Designing a minibinder against 2-dehydro-3-deoxy-phosphogluconate aldolase, step by step

The target is 2-dehydro-3-deoxy-phosphogluconate aldolase from Gammaproteobacteria; the sequence shown may be one domain of it: MKNWKTSAEAILTTGPVVPVIVVNKLEHAVPMAKALVAGGVRVLEVTLRTACAMDAIRAIAKEVPEAIVGAGTVLNPQQLAEVTEAGAQFAISPGLTEPLLKAATEGTIPLIPGISTVSELMLGMDYGLKAFKFFPAEANGGTQKRCRRLPGRSLRYVSARPAASLRQTIVTIWR
The starting design is a 76-residue minibinder: DDDDDEEELKEILKLIAKAAKEIKKFIKKNDDFKNPKELSPNKEIEVKVKGKDIEVTFIAKAIKLVKTSDGKIYIV

This is the structural model for those sequences.
Amino acid sequence: MKNWKTSAEAILTTGPVVPVIVVNKLEHAVPMAKALVAGGVRVLEVTLRTACAMDAIRAIAKEVPEAIVGAGTVLNPQQLAEVTEAGAQFAISPGLTEPLLKAATEGTIPLIPGISTVSELMLGMDYGLKAFKFFPAEANGGTQKRCRRLPGRSLRYVSARPAASLRQTIVTIWR
Amino acid sequence: DDDDDEEELKEILKLIAKAAKEIKKFIKKNDDFKNPKELSPNKEIEVKVKGKDIEVTFIAKAIKLVKTSDGKIYIV
């Protein structure tokens, strides 16, 4: 993507793991980021699910420059613009829409959208995206289900809820 | 209450730093993560460190990449 300061691939390959972080108190953001960096983990996905998340991203970006802070749970173009202004170096969304994809192509930071189907993958690729986060659709099914292959989806089997705790796969596609 | 919160924060920060180090060590020592040749569902690691006001979830997977003759890359 021409306007992106850093490619999604460069960010995702900086280290072996990208932790997903929930911060409920702003004063914890910088100490937490420093702890992760001290442990050797620099790429940090801070979710937008809490009231202080935007301020947490801003504080980490300013006070922990060795960290590569990004935003998780970005849902729309306005949030993408807000996290970019706050100093996020990447954005992760649980899904994708054309408005979000268009905003990403016009913005300065990479978007790594969530996908569950081949059609979503194709849509993201049509906008020039090369990296995706895979969310198996079966992970959100009933209380107990056997894993199975789904048409037009990843060839992986996943167990179902209550562990609606996400099992996430980062999918990287180069042209 | 503030004293309890400060002690909990100190404890959780130590656990976060330790988990980050242990996961990094494990991935560096495991050839399947370092040089993945094919996807394996059994090579996924999830570690969660959860405190009162902060939660960090580490997820790591081995991934296989396939490059087609037209230059497209697919994850299998």
Every structure and every binding outcome described here was computed by a structure prediction model, and none was measured in a laboratory.

1. Problem: The starting design is the first reference. How is the thermodynamic favourability of binding affected by two edits in the binder's helix 1, I to F at position 16 and A to K at position 20? Solution: It is predicted to go down, by a large margin, and the reference stays as it was. In the reference, I16 sits against the target's A35 and L36, while A20 rests on G39 and V41. With both edits in place, the model no longer settles on a trustworthy placement for the binder. A likely reason is size: both new side chains are much bulkier than the old ones, and K20 also brings a charge to a spot where a small, greasy residue had fitted. The two edits came together, so the blame can't be divided.

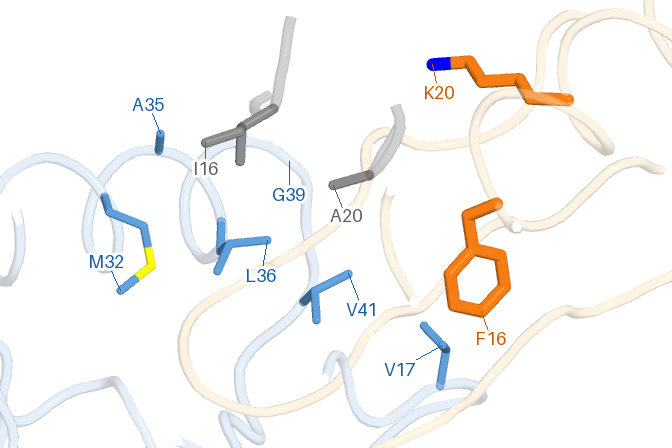
I16F and A20K laid onto the earlier design's pose, near the target's V17, M32, A35, L36, G39 and V41; the old side chains are gray, the new ones orange and the target's residues blue. Only one of the repeated predictions is pictured each time, with dashes for its possible hydrogen bonds; the text follows the consensus of the predictions, so the two can differ.

2. Problem: With respect to the target, does the variant with I to G at position 54 (strand 2) and L to I at position 65 (strand 3) bind more tightly than the reference? Solution: No; binding is predicted to be far weaker, and the starting design remains the reference. I54 covers the target's M32, and L65 lies against W174. Neither contact can be relied on in the variant, whose pose is uncertain. Glycine has no side chain to offer M32, which probably hurts, whereas L to I is a mild change in shape. Still, the pair was only tested together.

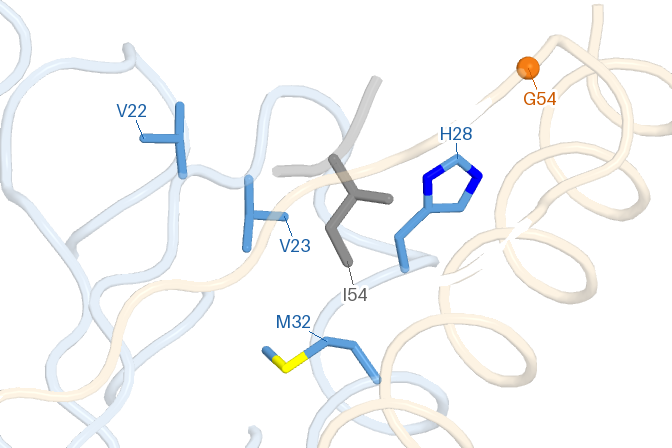
I54G laid onto the earlier design's pose, near the target's V22, V23, H28 and M32.

3. Problem: What happens to binding if we go with L to F at position 9, in helix 1? Solution: It is predicted to get much weaker, so the reference doesn't change. L9 normally packs against the target's H28. Phenylalanine is also greasy, and an aromatic ring beside a histidine is reasonable chemistry, yet the model finds no dependable way to dock this variant. The larger ring may not fit this version of the binder, but the contacts don't settle the matter.

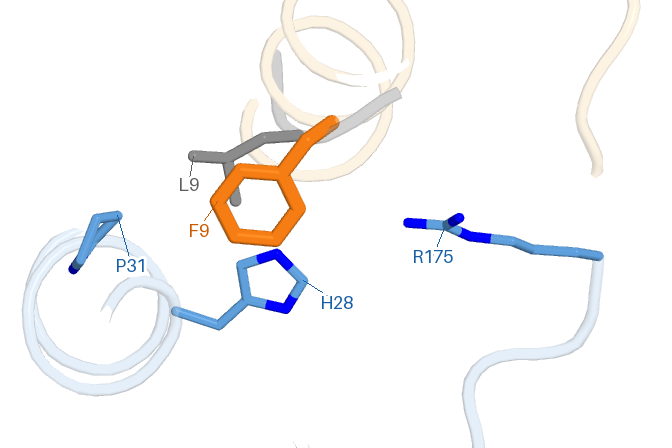
L9F, with the target's H28, P31 and R175.

4. Problem: How is the thermodynamic favourability of binding affected by D to Q at position 53, in a loop, together with E to V at position 55, in strand 2? Solution: It is predicted to drop steeply, and the starting design is kept. D53 does several jobs in the reference: it pairs backbone to backbone with the target's N24, touches K25 and H28, and forms a salt bridge with K25. E55 pairs through its backbone with V22. The variant has no reliable pose. Glutamine carries no charge, so it can't replace the salt bridge to K25, which is a plausible part of the loss. The share due to E55V is unknown.

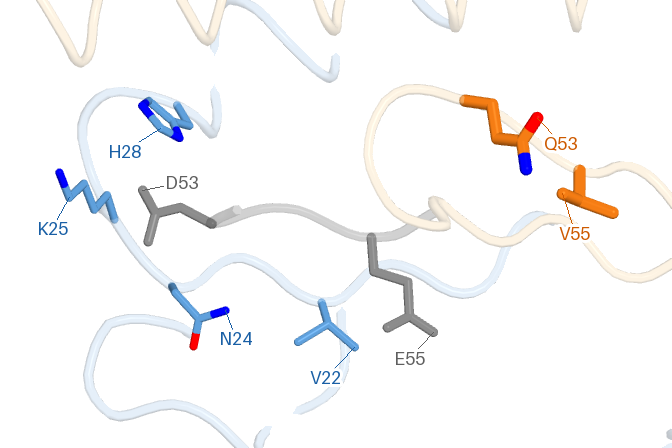
D53Q and E55V laid onto the earlier design's pose, near the target's V22, N24, K25 and H28.

5. Problem: With respect to the target, does the variant with D to I at position 5 and L to M at position 9, both in helix 1, bind more tightly than the reference? Solution: No; binding is predicted to be weaker, though this time the model does give a pose. The reference is unchanged. D5 makes a salt bridge with the target's K25, while I5 only grazes K25 and H28. M9 still packs on H28, as L9 did. The binder shifts, and E46 and Y74 pick up contacts with A163 and K130, which evidently don't make up the difference. Losing a negative charge opposite a lysine is the likeliest cause, although L9M can't be cleared.

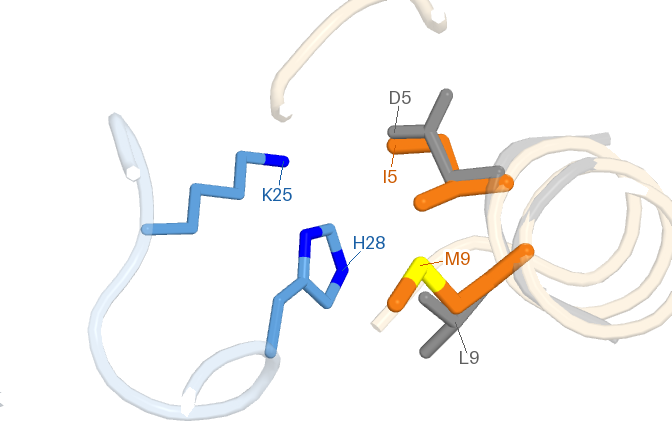
D5I and L9M, with the target's K25 and H28.

6. Problem: What happens to binding if we go with A to E at position 17, in helix 1, and E to Y at position 44, in a loop? Solution: It is predicted to improve, and this variant becomes the new reference. A17 had packed on the target's A35; E17 packs on A38 instead. E44 had made only glancing contact with R167 and Q168, whereas Y44 lies against Q168 and pairs backbone to backbone with T169. The pose also moves, letting K24's side chain hydrogen-bond to the backbone of G40 and V76 pack on F134. Tyrosine's larger surface may help at position 44, but the two edits were never separated.

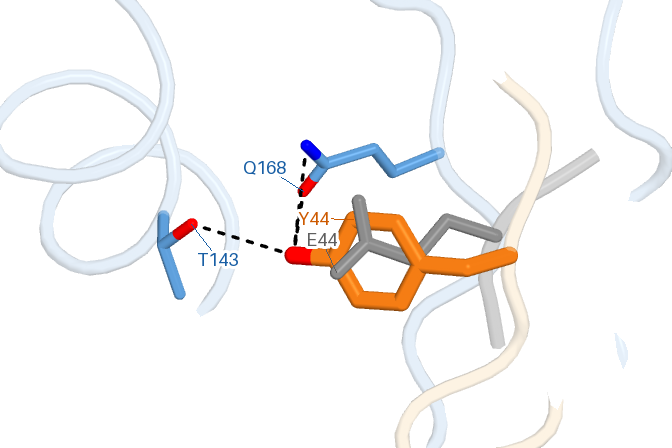
E44Y, with the old binder laid onto the new pose, near the target's T143 and Q168.

7. Problem: How is the thermodynamic favourability of binding affected by K to Y at position 24, in helix 1, and E to G at position 55, in strand 2? Solution: It is predicted to go down, so the step 6 design stays the reference. K24 had packed on the target's G40 and hydrogen-bonded to its backbone; Y24 packs on P16 instead. G55 keeps the backbone pairing with V22, as expected for a bond that needs no side chain. Elsewhere the shifted pose trades contacts: V56 leaves I21 for M32, I73 gains M125 and K130, D53 loses H28 and V76 loses F134. The lost hydrogen bond at G40 may matter, but E55G could contribute too.

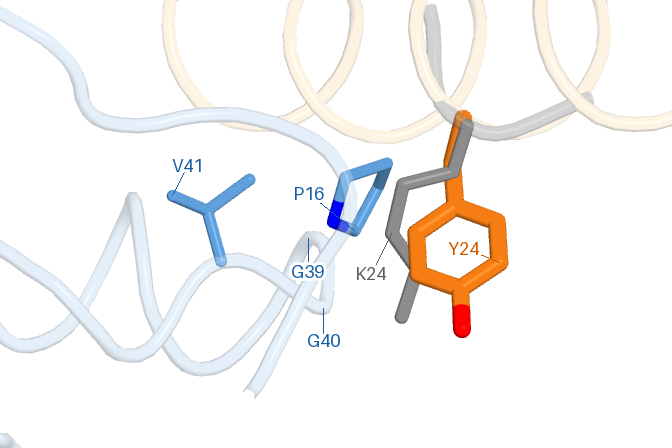
K24Y, with the target's P16, G39, G40 and V41.

8. Problem: With respect to the target, does the variant with L to I at position 13, in helix 1, and D to H at position 53, in the loop, bind more tightly than the reference? Solution: No; binding is predicted to be far weaker, and the reference holds. L13 packs on the target's P31, M32 and A35, and D53 has its salt bridge to K25 alongside its backbone pairing with N24. The variant can't be placed with any certainty. Histidine lacks aspartate's negative charge, so it is a poor partner for a lysine, just as glutamine would be. L to I keeps the greasy character and size, but its effect isn't isolated.

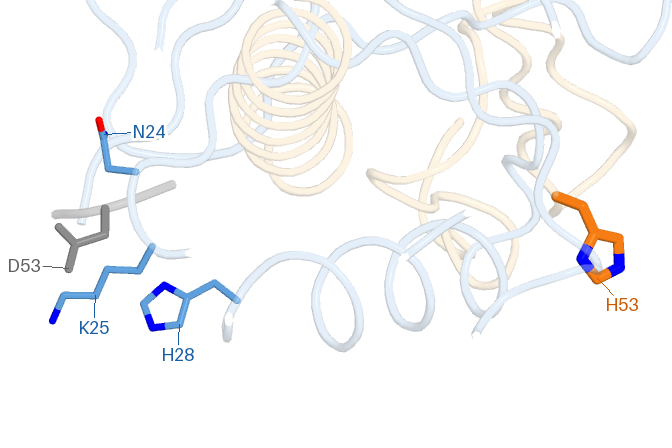
D53H laid onto the earlier design's pose, near the target's N24, K25 and H28.

9. Problem: What happens to binding if we go with I to M at position 23 and I to F at position 27, both in helix 1? Solution: Nothing really; it is predicted to be roughly unchanged, and the reference is kept. I23 had only brushed the target's V17, and M23 now packs on it. I27 had packed on P16, and F27 reaches both P16 and V17. Against those gains, K24 loses its contacts with G40 and V76 leaves F134, while I73 picks up M125, K130 and F132. All four side chains are greasy, which suits this patch, and the gains and losses seem to balance.

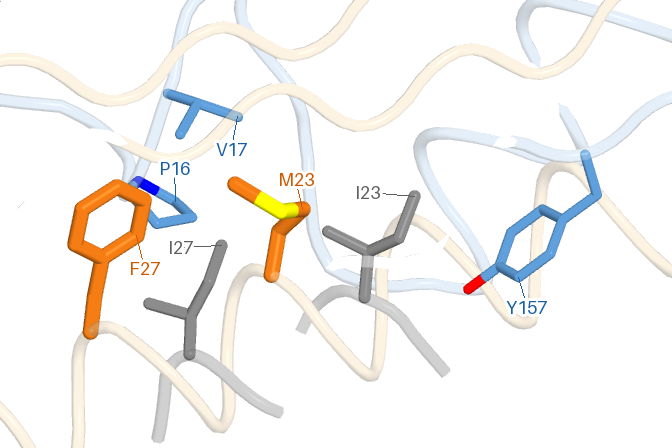
I23M and I27F, with the target's P16, V17 and Y157.

10. Problem: How is the thermodynamic favourability of binding affected by V to T at position 56, in strand 2? Solution: It is predicted to go down sharply, and the reference remains the step 6 design. V56 packs on the target's I21, and in the variant no pose is predicted with confidence. This is a clean test of one residue. Valine and threonine are close in size, but threonine swaps a greasy group for a polar hydroxyl, which is probably unwelcome against an isoleucine.

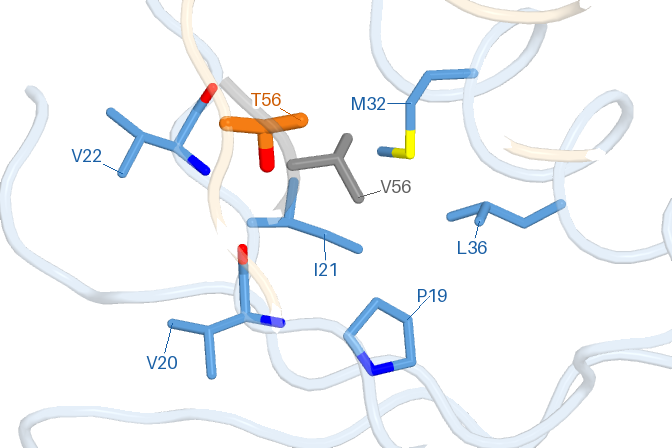
V56T laid onto the earlier design's pose, near the target's P19, V20, I21, V22, M32 and L36.

11. Problem: With respect to the target, does the variant with L to F at position 9, the edit from step 3, bind more tightly now that the reference carries E17 and Y44? Solution: Yes, it is predicted to bind more tightly, and it becomes the new reference. L9 had packed on the target's H28; F9 covers both H28 and P31, a good use of a broad aromatic ring. The pose shifts as well: I54 gains V23, I73 gains F132 and K24 moves from G40 to P16, while L13 loses A35. The same edit failed in the starting design, so its value depends on the rest of the binder. Why the background matters isn't clear from the contacts.

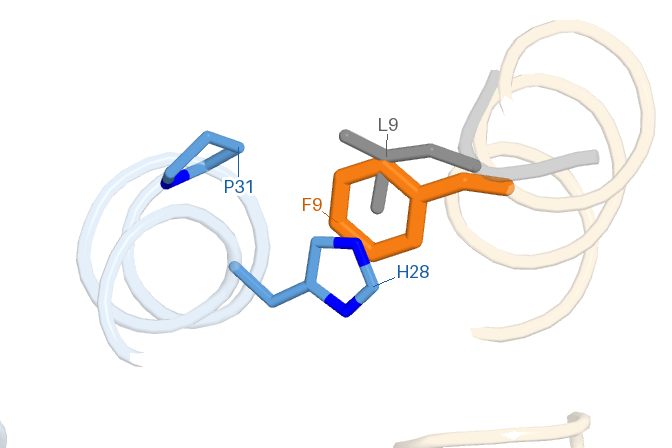
L9F in the later background, with the target's H28 and P31.

12. Problem: What happens to binding if we go with K to Y at position 61, in a loop? Solution: It is predicted to stay about the same, and the step 11 design remains the reference. K61 only skims the target's F134 here, and Y61 has no lasting contact at all, although the pose moves a little. With so little at stake in either case, a flat result is unsurprising.

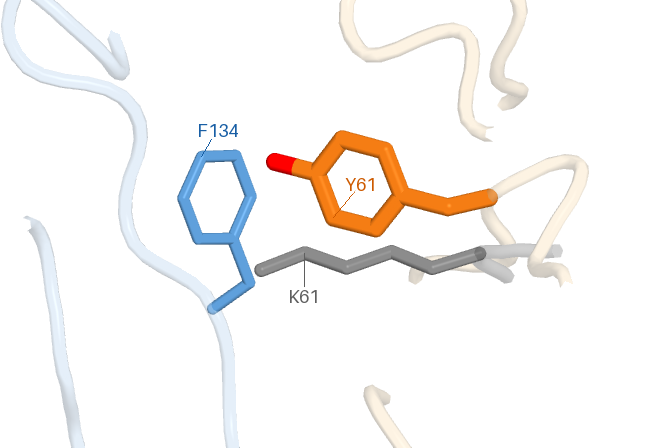
K61Y, with the target's F134.

13. Problem: How is the thermodynamic favourability of binding affected by V to L at position 56, in strand 2? Solution: It is predicted to fall by a large margin, so the reference doesn't move. Both V56 and L56 pack on the target's I21, M32 and L36, so the residue's own contacts don't explain the loss. The one listed difference is that neighbouring I54 no longer reaches V23 in the shifted pose. Leucine is larger than valine, and a tight fit here is a reasonable guess, but no more than that.

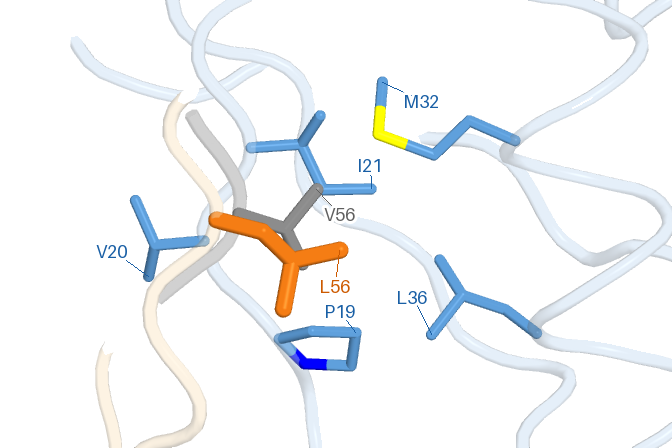
V56L, with the target's P19, V20, I21, M32 and L36.

14. Problem: With respect to the target, does the variant with E to N at position 22, in helix 1, bind more tightly than the reference? Solution: No, binding is predicted to be essentially unchanged, and the reference stays. Neither E22 nor N22 holds a steady contact with the target, so removing this negative charge costs nothing visible, even though the pose shifts.

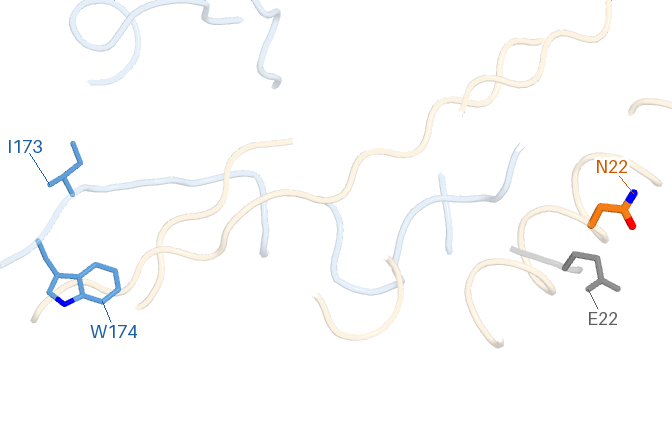
E22N, with the target's I173 and W174.

15. Problem: What happens to binding if we go with K to N at position 29, in helix 1, and K to P at position 72, in strand 4? Solution: It is predicted to improve, and this variant becomes the reference. The edited residues themselves explain little: position 29 makes no steady contact before or after, and position 72 merely brushes the target's K130 in both versions. The changes come elsewhere, as K24 packs on G40 again and D70's backbone hydrogen-bonds to K130. Removing two positive charges, one of them near a lysine, may help, but the edits weren't tested apart.

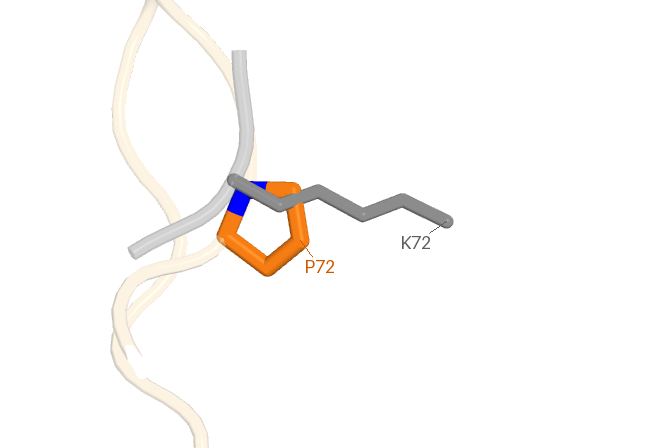
K72P, with no target residue close enough to be drawn.

16. Problem: How is the thermodynamic favourability of binding affected by K to I at position 48, in strand 1, and P back to K at position 72? Solution: It is predicted to be unaffected, and the step 15 design is kept. K48 barely meets the target's I170, and I48 makes equally faint contact with L155 and R156. K72 grazes K130, as P72 did. I16 gains M32 in the shifted pose, without visible benefit. Restoring K72 carries no clear penalty here, which casts some doubt on how much P72 contributed in step 15, unless K48I offsets a loss.

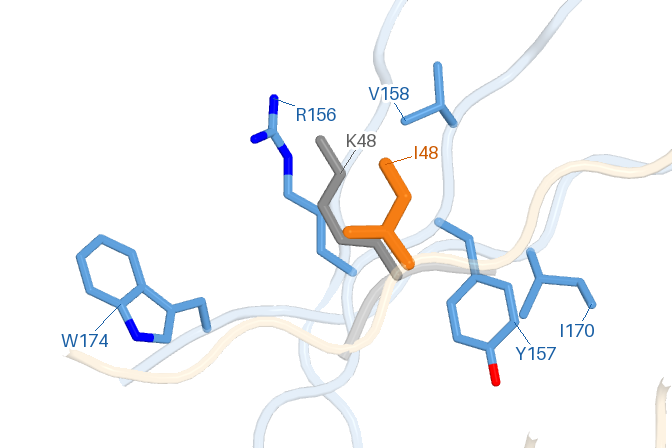
K48I, with the target's R156, Y157, V158, I170 and W174.

17. Problem: With respect to the target, does the variant with L to R at position 13, in helix 1, bind more tightly than the reference? Solution: No; binding is predicted to be far weaker, and the reference survives. L13 packs on the target's P31 and M32, and once it is replaced the model can't commit to a pose. Arginine is long and charged, a poor match for a greasy patch, and here no second edit shares the blame.

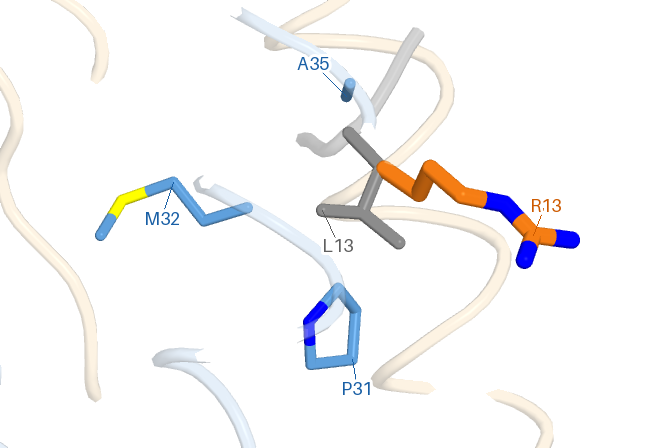
L13R, with the target's P31, M32 and A35.

The best design overall is therefore the one from step 15, which carries L9F, A17E, K29N, E44Y and K72P and is predicted to bind far better than the starting design: DDDDDEEEFKEILKLIEKAAKEIKKFIKNNDDFKNPKELSPNKYIEVKVKGKDIEVTFIAKAIKLVKTSDGPIYIV

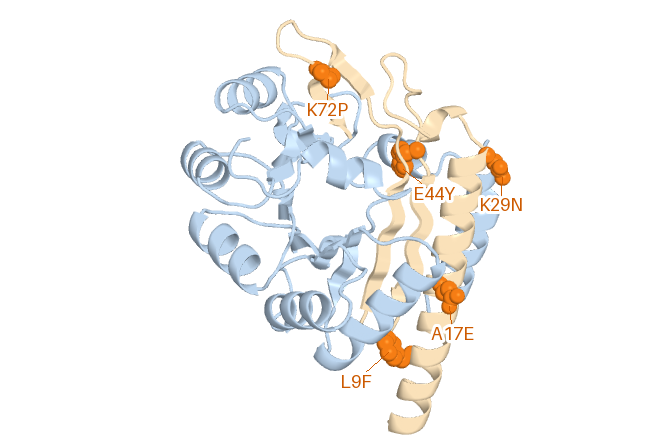
The whole final complex, with the target in pale blue, the binder in pale orange and the side chains that differ from the start shown as orange spheres.

What does this target want from a binder? The predictions favor a greasy face on helix 1. L13 should stay uncharged and greasy against the target's P31 and M32, and I16 and A20 are best left alone beside A35, L36, G39 and V41, though their edits were tested only as a pair. Position 9 can take an aromatic ring over H28 and P31, but only in a suitable background.

On strand 2, position 56 is the strictest: valine is favored, while both a polar threonine and a larger leucine are predicted to cost a great deal. I54 probably needs its greasy side chain over M32. The backbone pairings with V20, V22 and N24 line this strand up with the target, and strand 4 does the same with K130, F132 and F134.

Near K25, the predictions favor negative charge. Both replacements of D53 and the one replacement of D5 came out worse, always alongside another edit. Tyrosine at 44 looks useful, with the same caution. Positions 22 and 61 appear tolerant, and so does the 23 and 27 pair when it stays greasy. What to avoid, on this evidence, is charge or polarity against the greasy patch, extra bulk where the fit is close, and the loss of acidic residues facing K25.